Substitutions in a nanobody against a Hymenobacter LytTR-type protein

The target is an HTH LytTR-type domain-containing protein from Hymenobacter, and the sequence used here may be a single domain of it.

Target sequence: MKVNKKIVRVNYAELLYIEALSDYSVLVLDKQKLIVYSTLKVLESRLPATQFARVHRSYIVNTKRIDAVEDHILGFGKHEIPVSKSYQEGFYRRLRGA

Starting nanobody (VHH): QVQLVESGGSLVQPGGSLRLSCAASGRTSSIHTMGWFRQAPGKEREFVAAILLKYGITNYADSAKGRFTLSRDNTKNTVYLQMNSLKPDDTAVYYCAARTKKDYKLRPEEADYWGQGTQVTVSS

Modelled complex:
């Protein structure tokens, strides 16, 4: 995966979630955070759907790394990621089916 | 609802160093990006550096790269601009700015809050 003008290997197991900025996205990994010049729409189409889900207009999460779910908030250690209403039904159906 | 207060501006000799501070108060939880601009006499205000507070990711103007370092202390709602190897061309009023939208970059028309400015003078 290309990151910050370099080709960098991103281990999907280390990727917790992705947050959209304006024209950029932040990949939040266990030990680092990377800026990529890509939208969530593009990233969603390239990531394994068995592991990653769009849960908010601003967030894609690694479903294998969720460590808590409460009141439509997903936990990733100290990070809390909301599941917006329009994404809730599809997201929870996917989690139960997995 | 947010106030920004700059401090640390001073007169320094070329080659010297200076550290600017910007303390935010009020509804600071709404701030996602903070940064610095500067304005020399007769010139337009120009971008210097910005930091995405949540992740600590910085972005610098070409004129600042390698010489200036922007850092944060989220427990004090304060950002710092460490300026090294100062040149007369760095003479300007330095303004702190804050944005409530999440963005990696900060343009002057996009800032929601501004400080009063602090004067930095580099004289030969």
């Amino acid at each position: 995966m290309k990151v910050n003008k370099k080709i960098v290997r991103v281990n999907y197991a280390e990727l917790l979630y992705i947050e959209a900025l304006s024209d950029y996205s932040v990949l939040v990994l266990d030990k680092q955070k990377l800026i990529v010049y890509s939208t969530l729409k593009v990233l969603e189409s390239r990531l394994p759907a068995t592991q990653f889900a769009r849960v908010h207009r601003s967030y894609i999460v690694n479903t294998k790394r969720i460590d808590a779910v409460e009141d439509h908030i997903l936990g990733f250690g100290k990070h809390e990621i909301p599941v917006s209403k329009s994404y809730q039904e599809g997201f929870y159906r996917r989690l139960r089916g997995a | 609802q947010v106030q920004l207060v700059e401090s640390g501006g001073s007169l320094v000799q070329p080659g010297g160093s200076l550290r600017l501070s910007c303390a935010a108060s009020g509804r600071t939880s709404s701030i996602h990006t903070m940064g610095w601009f500067r304005q020399a006499p007769g010139k337009e205000r120009e971008f210097v550096a910005a930091i995405l507070l949540k992740y600590g990711i910085t972005n610098y103007a070409d004129s600042a790269k390698g010489r200036f370092t922007l850092s944060r202390d989220n427990t004090k709602n304060t950002v710092y601009l460490q300026m090294n190897s100062l040149k007369p061309d760095d003479t300007a009023v330095y303004y702190c700015a804050a944005r409530t939208k999440k963005d990696y970059k900060l343009r002057p028309e996009e800032a929601d809050y501004w400080g009063q400015g602090t004067q930095v003078t580099v004289s030969s």

The site on the target combines strand residues Y17, E19, V26, V28, K33, I35 and Y59 with loop residues L21, S22, D23 and Y24. Numbering runs sequentially along each chain and follows no antibody convention.

Every structure and outcome below is a prediction from a model, and none has been checked by experiment. Each mutant is built on the running best and compared with it. At first that is the starting nanobody, which the model cannot place on the target with confidence.

1. L52→I changes the branching of a hydrophobic side chain in the binder's CDR2. With no reliable starting complex, L52 has no contacts to assign. The substitution is predicted to be deleterious and is dropped. The mutant's placement is also uncertain, so contacts cannot explain the difference.

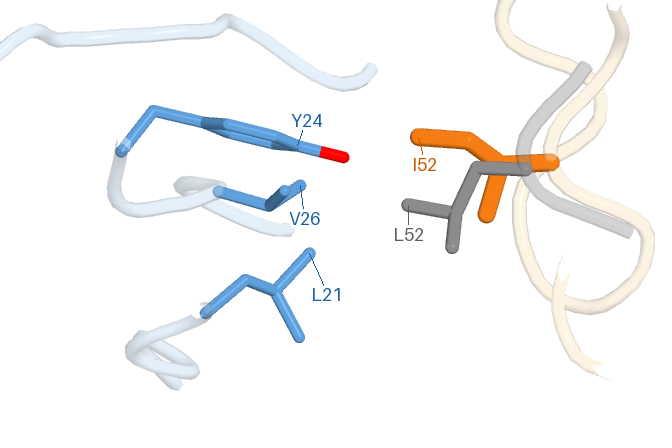
Binder substitution L52→I, with the old side chain in gray, the new one in orange and target residues L21, Y24 and V26 in blue. Each close-up shows one of several predicted models, with close polar atoms joined by dashes; a bond that most other predictions lack is treated as absent in the text.

2. S29→F + H32→S + D103→A alters two CDR1 positions and one in CDR3, again with no known prior contacts. The modelled interaction gets stronger, and this mutant becomes the running best. A defined complex now emerges, in which A103 grazes target L21 and S22, while F29 and S32 make no lasting contact. Removing a negative charge near target E19 and D23 may help, but the three substitutions are not tested separately.

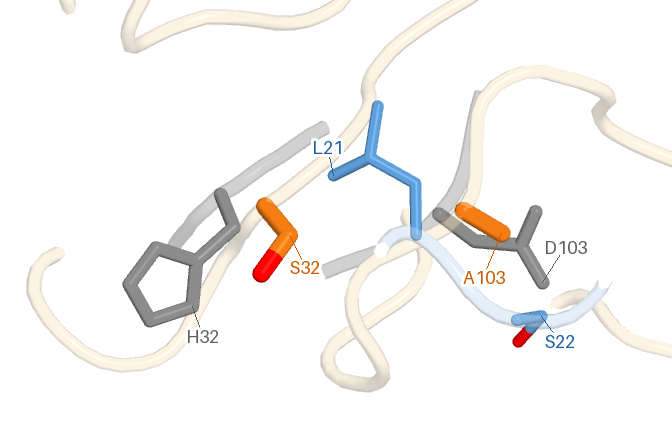
Binder substitutions D103→A and H32→S, with target L21 and S22.

3. L106→F puts an aromatic ring at a CDR3 position where leucine has no consistent contact with the target. The prediction is deleterious, so leucine stays. The nanobody's position on the target becomes uncertain. No lost contact at 106 accounts for this, though the ring might disturb the shape of CDR3.

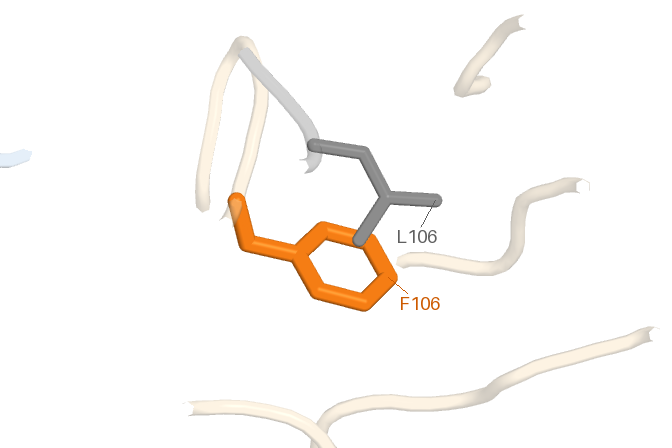
Binder substitution L106→F, with no target residue near enough to draw.

4. Y104→Q replaces a CDR3 tyrosine that rests against target Y24 and I35. The modelled interaction gets much weaker, and the mutant is set aside. No dependable complex is found, probably because a flexible, polar glutamine cannot supply the flat surface that those aromatic and aliphatic partners favor.

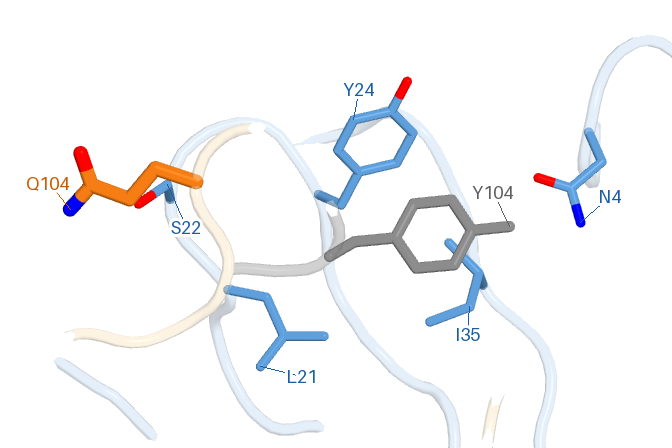
Binder substitution Y104→Q, overlaid on the earlier pose, with target N4, L21, S22, Y24 and I35.

5. Y55→K + R99→T + K102→I spans CDR2 and CDR3. Binder Y55 hydrogen-bonds to target Y17 and E19 and lies against E19, V26, V28 and K33. Binder K102 forms a salt bridge with target E19 and a backbone hydrogen bond with S22, while binder R99 has no stable contact. The combination is predicted to be strongly deleterious and is discarded. The binding mode is lost, plausibly because two partners of target E19 vanish together, though the blame cannot be apportioned.

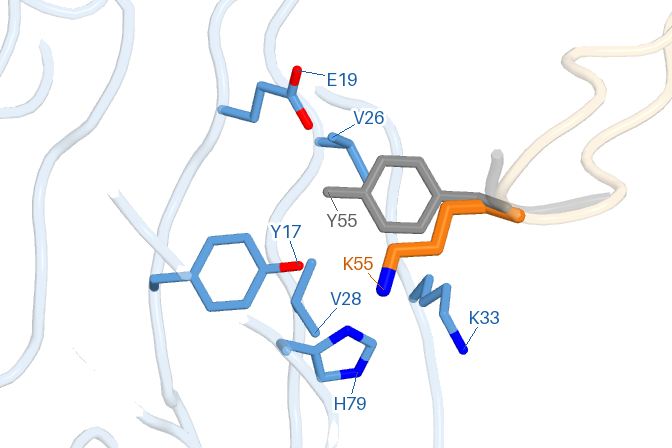
Binder substitution Y55→K, overlaid on the earlier pose, with target Y17, E19, V26, V28, K33 and H79.

6. Y104→M exchanges the ring that meets target Y24 and I35 for a flexible hydrophobic chain. A much weaker modelled interaction results, and tyrosine is retained. The mutant has no convincing placement, which suggests that hydrophobicity alone is insufficient here and that the shape of tyrosine matters.

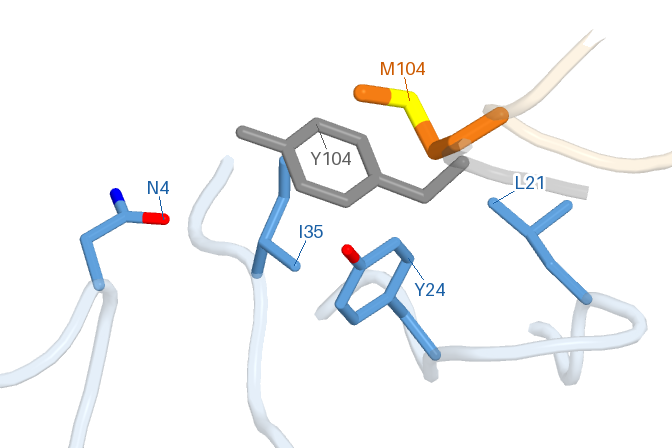
Binder substitution Y104→M beside target N4, L21, Y24 and I35.

7. Y55→F removes only the hydroxyl from the tyrosine that bonds to target Y17 and E19 and covers V26, V28 and K33. This is predicted to be strongly deleterious, so Y55 stays. Although the ring remains, the model no longer settles on a complex. The hydroxyl's hydrogen bonds therefore appear central to anchoring CDR2.

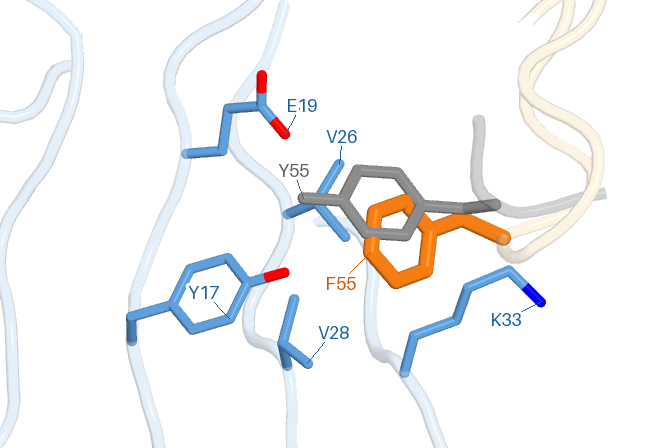
Binder substitution Y55→F among target Y17, E19, V26, V28 and K33.

8. L52→V shortens the CDR2 side chain that now presses against target L21. The substitution is predicted to be beneficial and is carried forward. V52 only brushes L21, but binder I57 gains contact with target V26. A smaller residue may let CDR2 settle better onto the strands. That would fit the poorer result with isoleucine, which is as large as leucine, although it is tested in a different background.

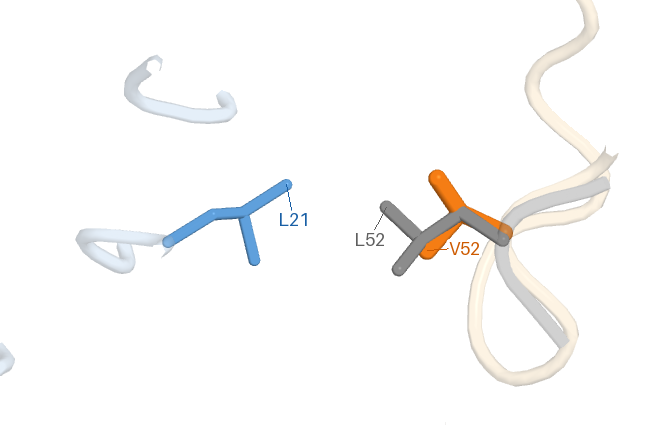
Binder substitution L52→V next to target L21.

9. Y104→N puts a short amide in place of the tyrosine, which in the running best contacts target Y24 and I35 and also makes a backbone hydrogen bond with D23. The modelled interaction weakens sharply, and the change is not kept. No clear arrangement survives, presumably because asparagine is too small and polar to cover the same patch.

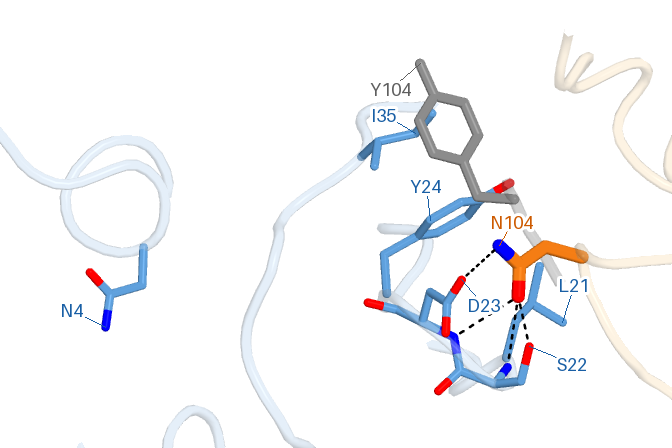
Binder substitution Y104→N with target N4, L21, S22, D23, Y24 and I35.

10. T33→N swaps one small polar residue for another in CDR1, where threonine makes no persistent contact with the target. The modelled interaction gets stronger, and N33 joins the running best. Asparagine makes no persistent contact either, so the interface does not explain the gain. An indirect effect on the binder's own loops is possible.

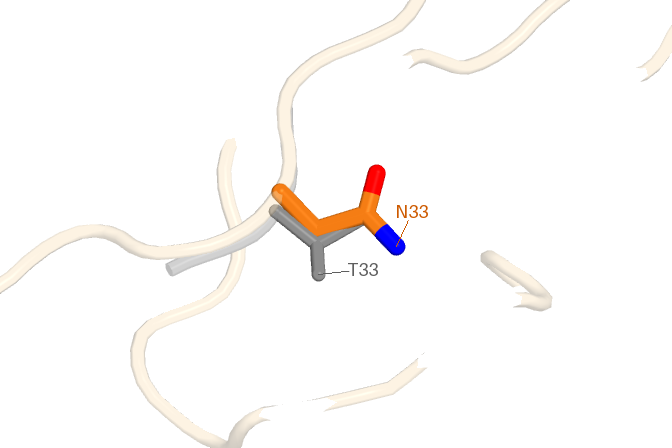
Binder substitution T33→N, with no target residue within drawing range.

11. Y55→H + K101→P + A103→S alters the tyrosine bonded to target Y17 and E19, a CDR3 lysine resting on target S22, and the alanine that skims target L21, S22 and D23. Together they are predicted to be strongly deleterious, and none is adopted. The complex becomes ill-defined. Histidine may fall short of the tyrosine's partners and proline may distort CDR3, but their effects cannot be separated.

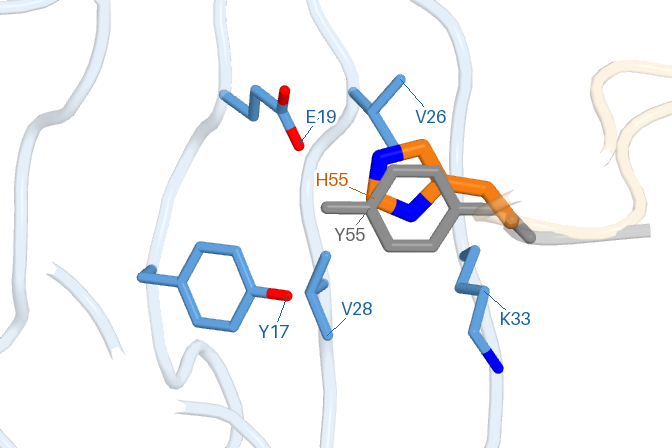
Binder substitution Y55→H, superimposed on the earlier pose, with target Y17, E19, V26, V28 and K33.

12. A103→M lengthens the side chain that lightly touches target L21, S22 and D23. The modelled interaction becomes far weaker, so alanine remains. The model cannot position this mutant reliably. Light contact need not mean spare room, and methionine probably crowds the target loop.

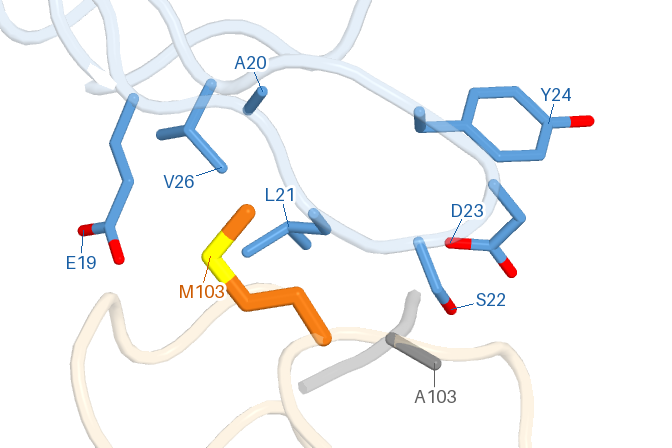
Binder substitution A103→M, superimposed on the earlier pose, with target E19 through Y24 and V26.

13. I57→L substitutes an isomer for the CDR2 isoleucine that sits against target V26, K33 and I35. The change is predicted to be neutral, and the running best keeps I57. Leucine still meets V26 and K33 but loses I35, suggesting that this hydrophobic contact tolerates some variation in shape.

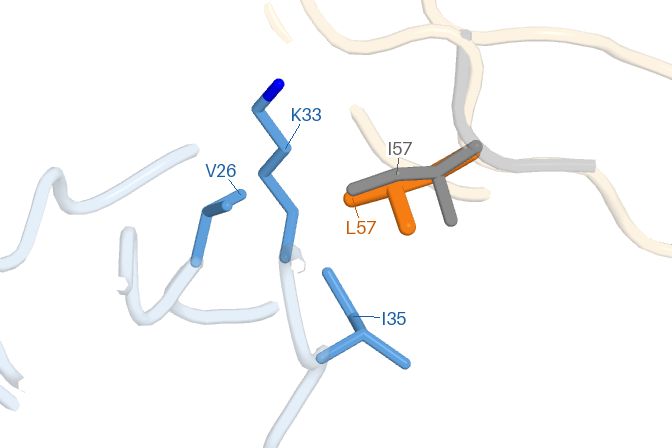
Binder substitution I57→L with target V26, K33 and I35.

14. K54→L + Y55→H + A103→W replaces a CDR2 lysine salt-bridged to target E19, the tyrosine bonded to target Y17 and E19, and the alanine beside target L21, S22 and D23. The predicted effect is strongly deleterious, and the mutant is dropped. No trustworthy complex remains. A lost charge pair, lost hydrogen bonds and the bulk of tryptophan could each contribute.

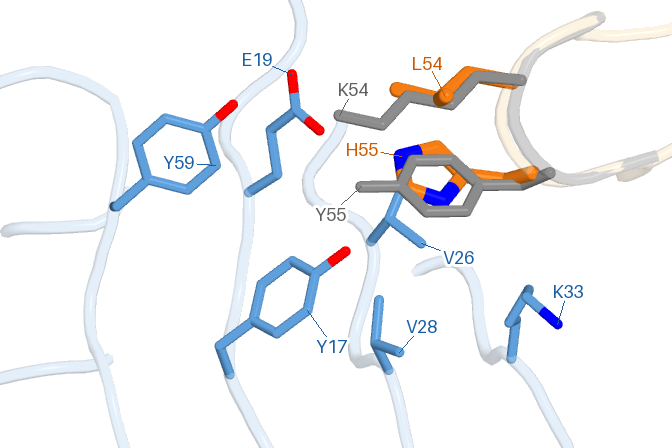
Binder substitutions Y55→H and K54→L, overlaid on the earlier pose, with target Y17, E19, V26, V28, K33 and Y59.

15. Y104→R introduces a positive charge where tyrosine touches target Y24 and I35 and shares a backbone hydrogen bond with D23. The modelled interaction gets much weaker, leaving the running best unchanged. The mutant's orientation is unresolved. Any attraction to the acidic D23 apparently fails to compensate for the missing aromatic ring.

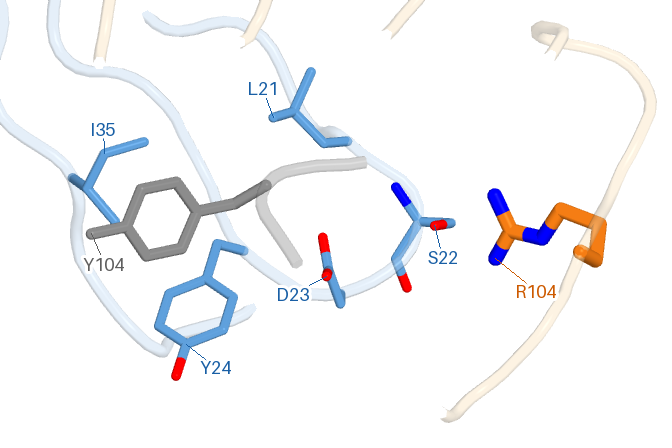
Binder substitution Y104→R, overlaid on the earlier pose, with target L21, S22, D23, Y24 and I35.

16. K105→P changes a CDR3 residue that leans on target Y24 and makes a backbone hydrogen bond with D23. It is predicted to be strongly deleterious, and lysine is kept. The model loses its defined complex. Proline lacks an amide hydrogen and restricts the backbone, so it may both break that bond and reshape the loop.

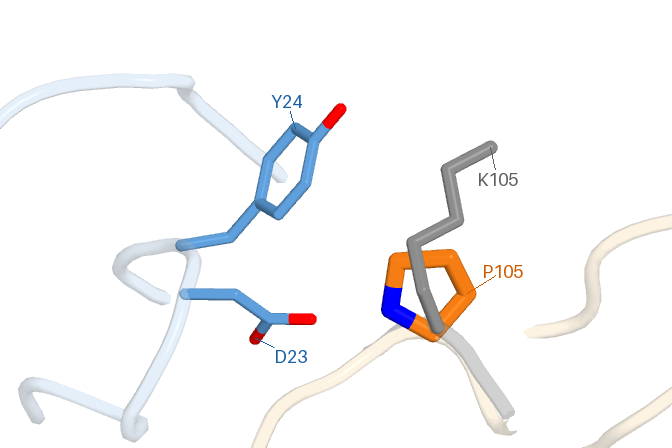
Binder substitution K105→P, superimposed on the earlier pose, with target D23 and Y24.

17. A103→E places a carboxylate where alanine just reaches target L21, S22 and D23. The modelled interaction weakens greatly, and the substitution is rejected. No secure placement is found. Glutamate adds both bulk and negative charge near D23, and either could be responsible, given the result with methionine and the gain in the mutant that removes D103.

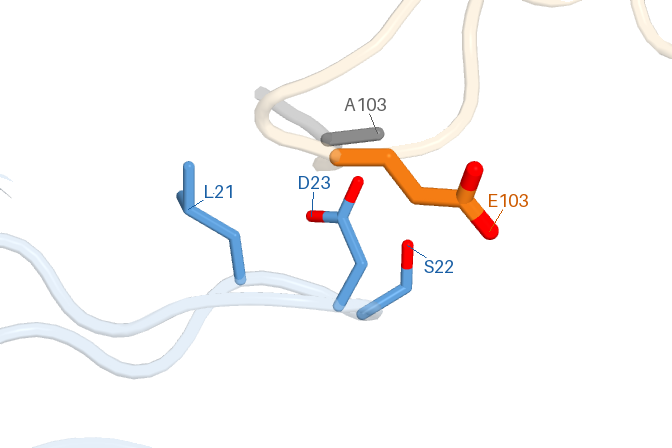
Binder substitution A103→E, superimposed on the earlier pose, with target L21, S22 and D23.

18. Y55→F recurs, now in a binder carrying V52 and N33, where the tyrosine still bonds to target Y17 and E19 and lies across the strands. Again the prediction is strongly deleterious, and tyrosine stays. The binding mode is once more uncertain, so the intervening gains do not seem to make the hydroxyl dispensable.

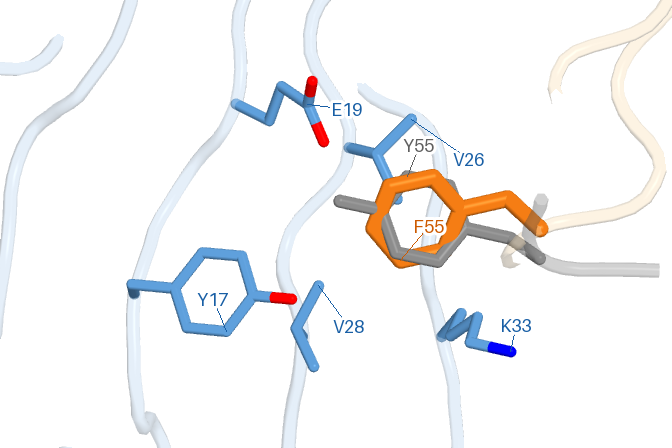
Binder substitution Y55→F with target Y17, E19, V26, V28 and K33.

19. R99→S + K101→T + Y104→N shortens three CDR3 side chains. Binder R99 grazes target S22, binder K101 rests on that same serine, and binder Y104 engages target D23, Y24 and I35. The modelled interaction is far weaker, and the mutant is not retained. It has no well-defined complex. Y104→N alone causes a large loss in mutant 9 and could suffice here, leaving the other two effects unknown.

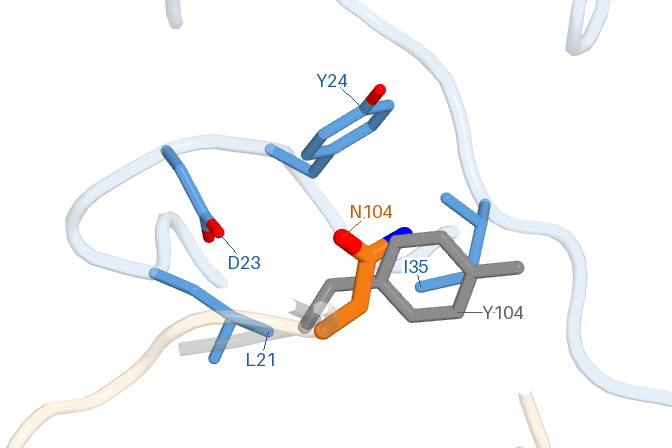
Binder substitution Y104→N, overlaid on the earlier pose, with target L21, D23, Y24 and I35.

The best design overall is mutant 10, which carries S29→F + H32→S + T33→N + L52→V + D103→A. Its modelled interaction is much stronger than that of the starting nanobody, and its interface is predicted with confidence.

Final nanobody: QVQLVESGGSLVQPGGSLRLSCAASGRTFSISNMGWFRQAPGKEREFVAAIVLKYGITNYADSAKGRFTLSRDNTKNTVYLQMNSLKPDDTAVYYCAARTKKAYKLRPEEADYWGQGTQVTVSS

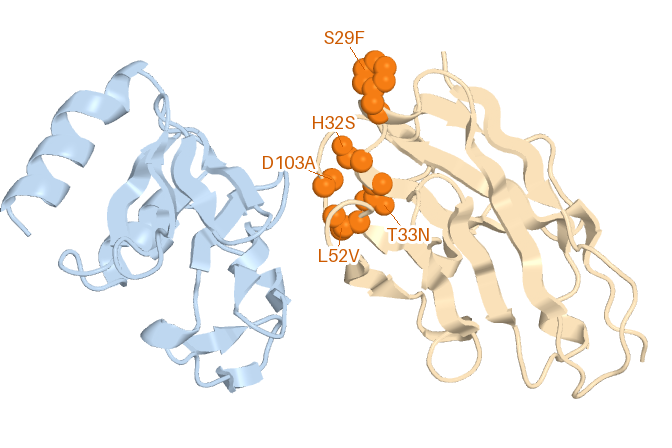
The whole final complex, with the target in pale blue, the binder in pale orange and side chains that differ from the start as orange spheres.

The predictions favor a binder that engages the target's strands through CDR2 and the adjoining loop through CDR3. In CDR2 they call for tyrosine at 55, with its ring over target V26, V28 and K33 and its hydroxyl available to Y17 and E19. Isoleucine or leucine serves at binder position 57, and the smaller valine is preferred at 52. Binder K54 and K102 both form salt bridges with target E19, so positive charge looks worth keeping there, although neither is changed alone.

In CDR3 the predictions favor tyrosine at 104 against target Y24 and I35, and a small, uncharged alanine at 103. Binder K101 rests on target S22, while backbone hydrogen bonds link binder K102 to target S22 and binder Y104 and K105 to target D23. Away from the contacts, asparagine is preferred to threonine at binder position 33, and leucine to phenylalanine at 106. The changes they disfavor most are removing the Y55 hydroxyl, replacing Y104 with a nonaromatic residue, adding a long or acidic side chain at 103, and placing proline at 105.